The target is leucine carboxyl methyltransferase 1.

Target sequence: MLQKKIKNSTSKPCNKVQTTTYEAASSKYSAVLKGYYNDPFLKYFVQKVESRSPLINRGYYSRVVALRQYIDLFFKSLDNAELIQLVNIGAGLDTIFFWTSERYKNVNYYELDFHELLIEKTDIINNAEELKKFLKYEETNINDKKKPKGLIDCTNYKMLPFNLNECGSIEQKLIDHNFDFSLPTLFLCECVLIYLEIQSSDILINILSDIMKNTSCIIVYEQVSRCVYIYIRGI

Starting nanobody sequence: QVQLVESGGGLVQSGDSLRLSCTASGRLFSFPYMGWYRQAPGKRRELVADITIFGKTNYADSVKGRFTISRDNTKDTVYLQMNSLKPEDTAVYYCNAKDLLDKENYWGKGTQVTVSS

All structures and binding outcomes described here are computed predictions, and none has been measured.

What I53R in the binder's CDR2 does is sharply reduce predicted binding. I53 only grazes target L73 and I232, yet with arginine the model cannot place the binder reliably. A long, charged side chain probably suits these nonpolar neighbours poorly. The starting design remains the current lead.

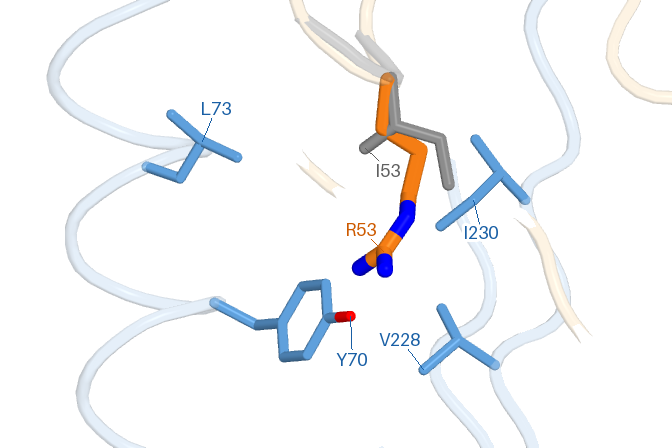
I53R is overlaid on the earlier pose near target Y70, L73, V228 and I230, with the old side chain gray, the new one orange and target residues blue. Each close-up shows one of several predicted models, with close polar atoms joined by dashes; the text follows the consensus of the predictions, so the two can differ.

The mutant with T52A and F54Y in CDR2 is predicted to bind far worse. In the current lead, T52 rests on target L73 and F54 sits against L73, F74 and C217; the mutant has no dependable pose. Burying a tyrosine hydroxyl may be costly, as may trimming threonine, but the effects cannot be separated.

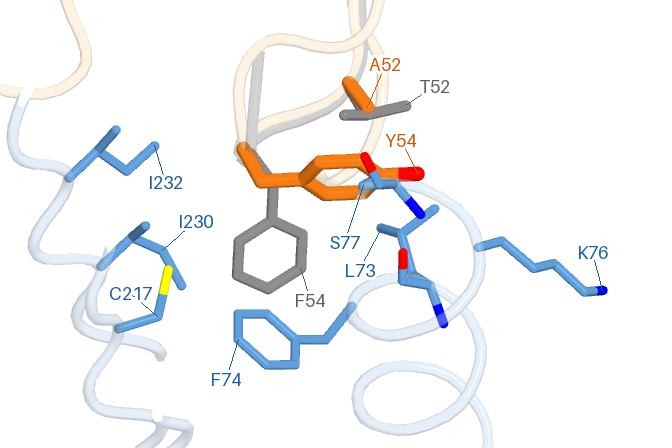
T52A and F54Y are overlaid on the earlier pose beside target L73, F74, S77 and C217.

Together, F29V in CDR1 and T52L make the binder much weaker in the prediction. F29 lies against target Y229 and T52 against target L73, and no convincing complex forms once they are replaced. Lost aromatic surface or an awkwardly fitting leucine could be responsible.

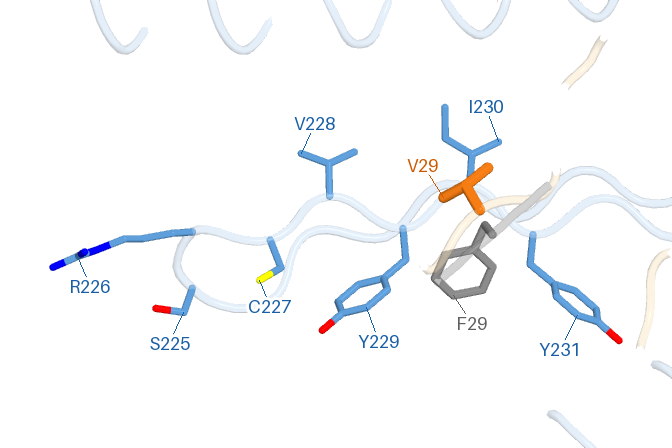
F29V is shown with the target stretch from S225 to Y231.

Y33R in CDR1 is a probable large impairment. The tyrosine leans on target L73, whereas the arginine mutant cannot be positioned with confidence. As at binder position 53, charge beside this leucine seems a poor substitute for nonpolar contact.

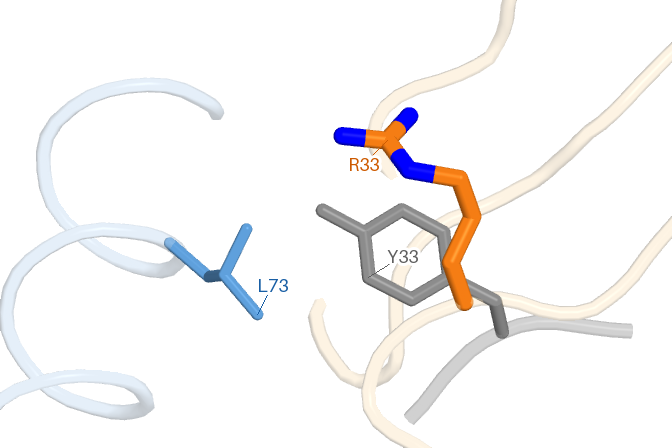
Y33R is shown beside target L73.

For S30A in CDR1 with L101F in CDR3, the computed binding outlook is positive. S30 only brushes target Y70, while A30 hydrogen-bonds to it through the backbone. F101 gives up the leucine's contact with target A66 and just reaches D72.

The binder also shifts: F29 settles against target S62, R63 and A66, while P32 leaves target Y70 and K56 leaves target S77 and D79. The benefit may come from this reseating, and neither replacement can be credited alone. This mutant becomes the current lead.

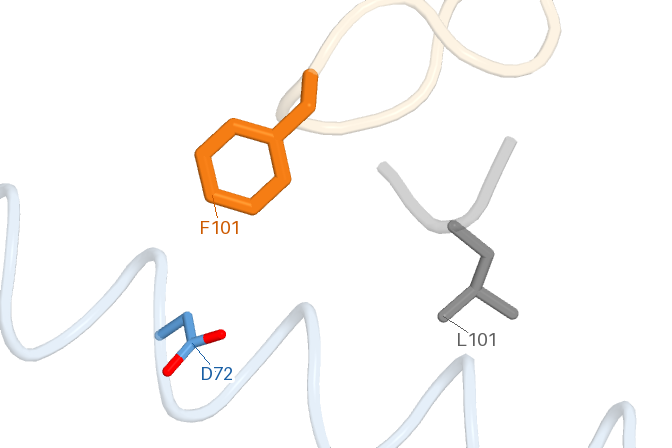
L101F is shown near target D72, with the old binder overlaid on the new pose.

What F29A and Y33R do together is cut predicted binding severely. They remove the F29 ring from target S62, R63, A66 and Y221 and the Y33 ring from target L73, leaving no trustworthy pose. Y33R is already damaging in the starting design, so the alanine's share is unknown.

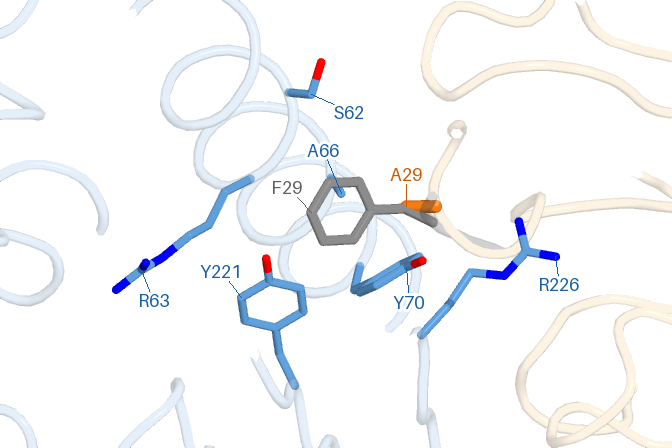
F29A is overlaid on the earlier pose among target S62, R63, A66 and Y221.

The CDR2 mutant with I53L and K56N is expected to bind far worse. In the current lead, I53 touches target Y70 and K56 has no stable partner; the mutant's placement is uncertain. Isoleucine's branching may help shape the loop, but the contacts do not explain so large a drop.

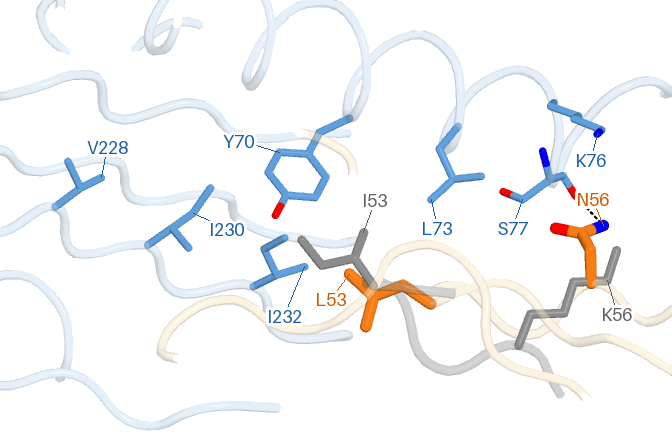
I53L and K56N are shown with target Y70, L73, K76 and S77.

T52Q makes the binder much stronger in the prediction. Glutamine keeps the threonine's packing against target L73 and adds a hydrogen bond to that residue's backbone, presumably because its amide reaches farther than the short hydroxyl.

Binder P32 and I53 also close onto L73, and K56 regains its salt bridge with target D79. These gains apparently outweigh F29 leaving target R63, and P32 and D99 leaving target Q69. T52Q joins S30A and L101F in the current lead.

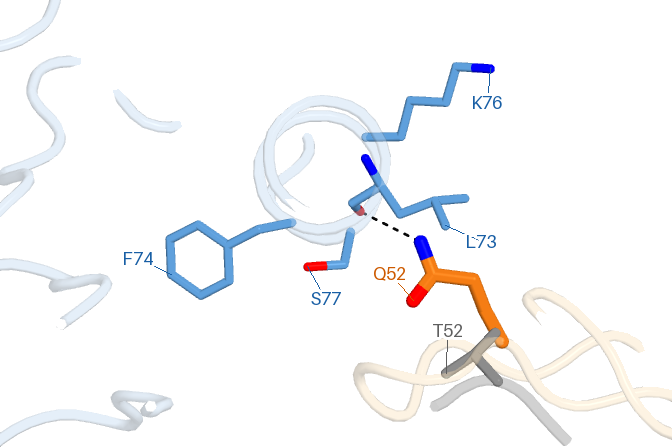
T52Q is shown with target L73, F74, K76 and S77.

K56L with L100V in CDR3 is a probable impairment. L56 rests on target K76, giving up the lysine's contact with S77 and salt bridge to D79. V100 keeps target A66 and the backbone hydrogen bond to Q69, but no longer packs against Q69 or Y70, and binder F101 loses A66. Both the missing charge and the shorter side chain plausibly contribute.

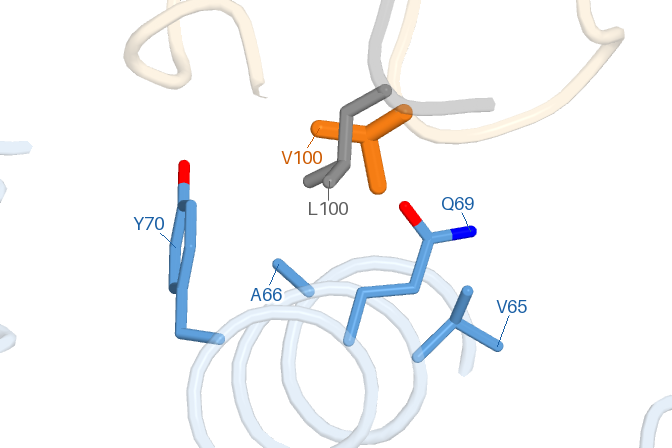
L100V is shown against target V65, A66, Q69 and Y70.

For F29L with F54G, the computed binding outlook is strongly negative. F29 contacts target S62, A66 and Y221, while F54 fills a hydrophobic patch formed by target Y70, L73, F74, C217, I219 and I232. No reliable complex emerges without these rings. Glycine would vacate the patch and loosen CDR2, though F29L may also matter.

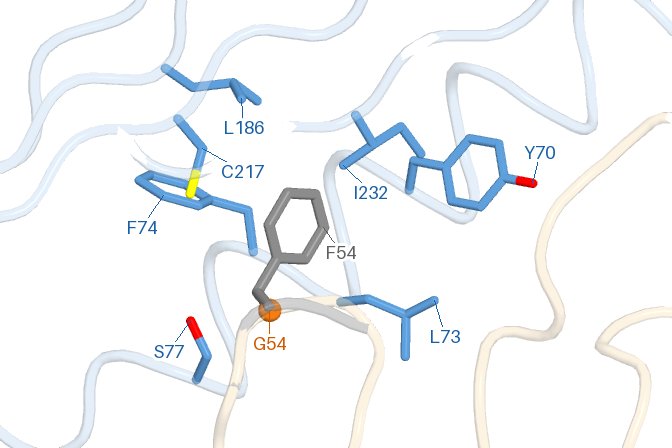
F54G is overlaid on the earlier pose among target Y70, L73, F74, C217 and I232.

What F29I and L100I do is greatly weaken modelled binding. I100 preserves the leucine's contacts, but I29 abandons target S62, A66 and Y221 for I230, and binder P32 and I53 come off target L73. This points toward the lost ring, although neither replacement is tested alone.

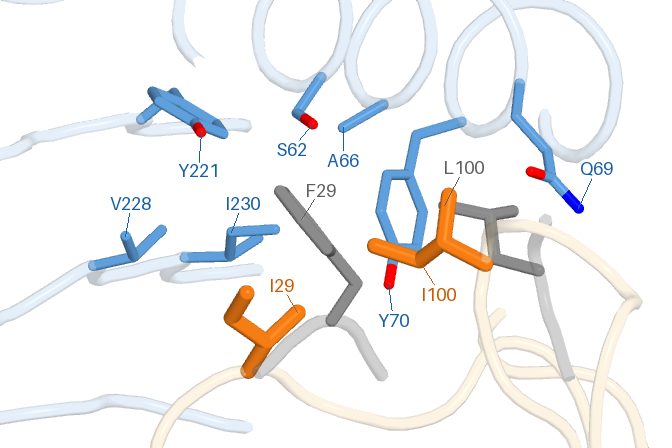
F29I and L100I are shown with target S62, A66, Q69, Y70, Y221 and I230.

The mutant with L28M in CDR1 and Q52N is predicted to bind far worse. Binder residue 28 moves from target V228 to Y229. N52 hydrogen-bonds to target S77 in place of the L73 backbone, suggesting that the shorter amide cannot hold the same geometry. Binder P32, L100 and F101 lose target L73, A66 and S62 respectively, although F101 gains Q69. Either replacement could contribute.

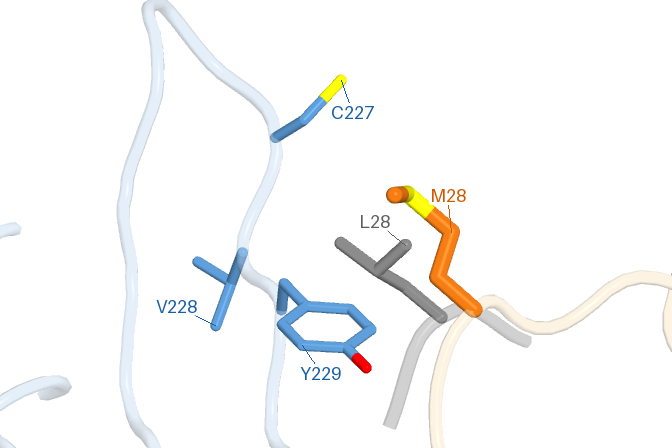
L28M is shown near target C227, V228 and Y229, with the old binder overlaid on the new pose.

R27M in CDR1 and N105D in CDR3 make the binder stronger in the prediction. R27 has no persistent partner, while M27 lightly touches target S225 and R226; binder position 105 makes no lasting contact either way. Binder L28 gains a backbone-to-backbone hydrogen bond with target C227, and F54 loses target I232.

Removing a positive charge near target R226 may let CDR1 approach that loop, though N105D also lowers the binder's net charge. Both replacements enter the current lead.

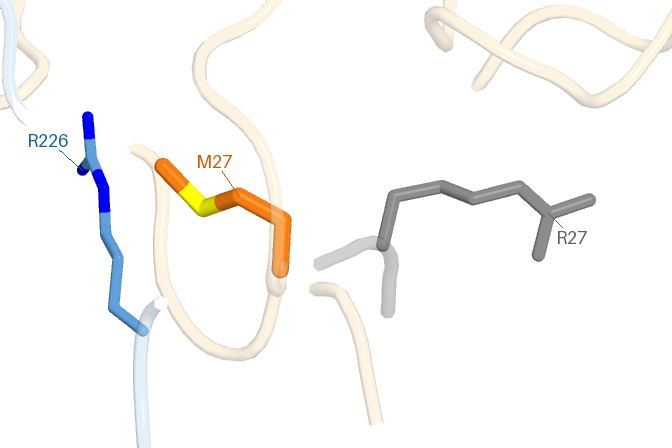
R27M is shown beside target R226.

F54I with F101L is a probable large impairment. Of the broad target patch under F54, isoleucine retains only L73. L101 keeps target V65 but exchanges S62 and A66 for Y61. The binder shifts, and despite new contacts for F29 and I53, Q52 loses its hydrogen bond to target L73. The smaller aliphatic side chains seem unable to hold the same seating.

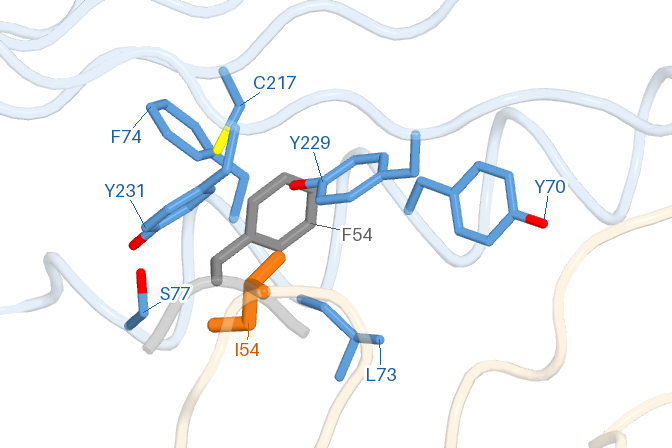
F54I is shown among target Y70, L73, F74 and C217.

For Q52V, the computed binding outlook is strongly negative. Valine still touches target L73, but its side chain cannot hydrogen-bond to the backbone. CDR1 changes too: L28 and F29 leave target C227 and find other partners. This single replacement supports the idea that glutamine's hydrogen bond helps position the whole binder.

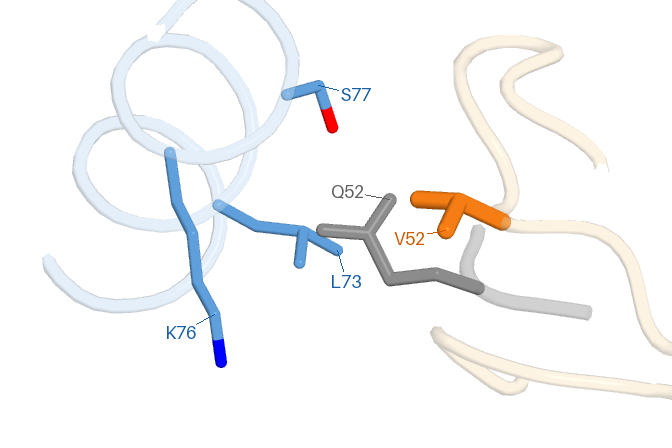
Q52V is shown with target L73, K76 and S77.

The best design carries R27M, S30A, T52Q, L101F and N105D. It is predicted to bind far better than the start, with a confidently modelled interface.

Final sequence: QVQLVESGGGLVQSGDSLRLSCTASGMLFAFPYMGWYRQAPGKRRELVADIQIFGKTNYADSVKGRFTISRDNTKDTVYLQMNSLKPEDTAVYYCNAKDLFDKEDYWGKGTQVTVSS

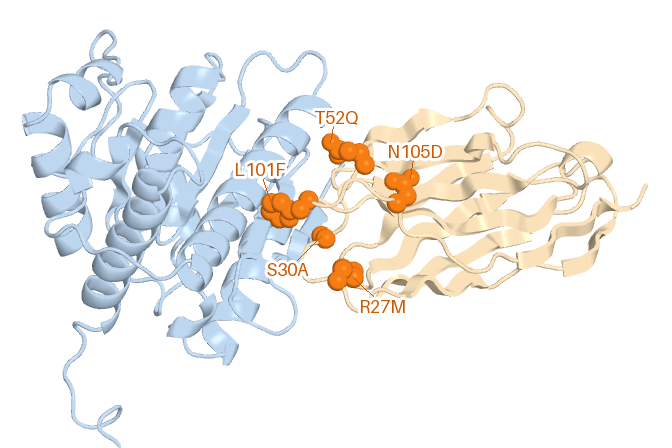
The final complex shows the target in pale blue and the binder in pale orange, with side chains that differ from the start as orange spheres.

The predictions favor a binder that covers the target's helical face around A66, Y70 and L73 and the neighbouring strands with nonpolar side chains, supported by well-placed polar contacts. The clearest preference is glutamine at binder position 52, which reaches the backbone of target L73 while binder P32, Y33 and I53 gather around that leucine.

They also favor keeping binder F54 in the patch by target F74 and C217, F29 against target A66 and Y221, L100 and F101 along the helix, and K56 paired with target D79, though this evidence comes from paired replacements. In the final model, the backbone of binder L28 bonds to target C227 and V228, that of A30 bonds to target Y70, and framework D76 forms a salt bridge with target R226.

The predictions argue against arginine at binder positions 33 and 53, shorter or purely nonpolar side chains at 52, and combinations that shrink the rings at 29 or 54.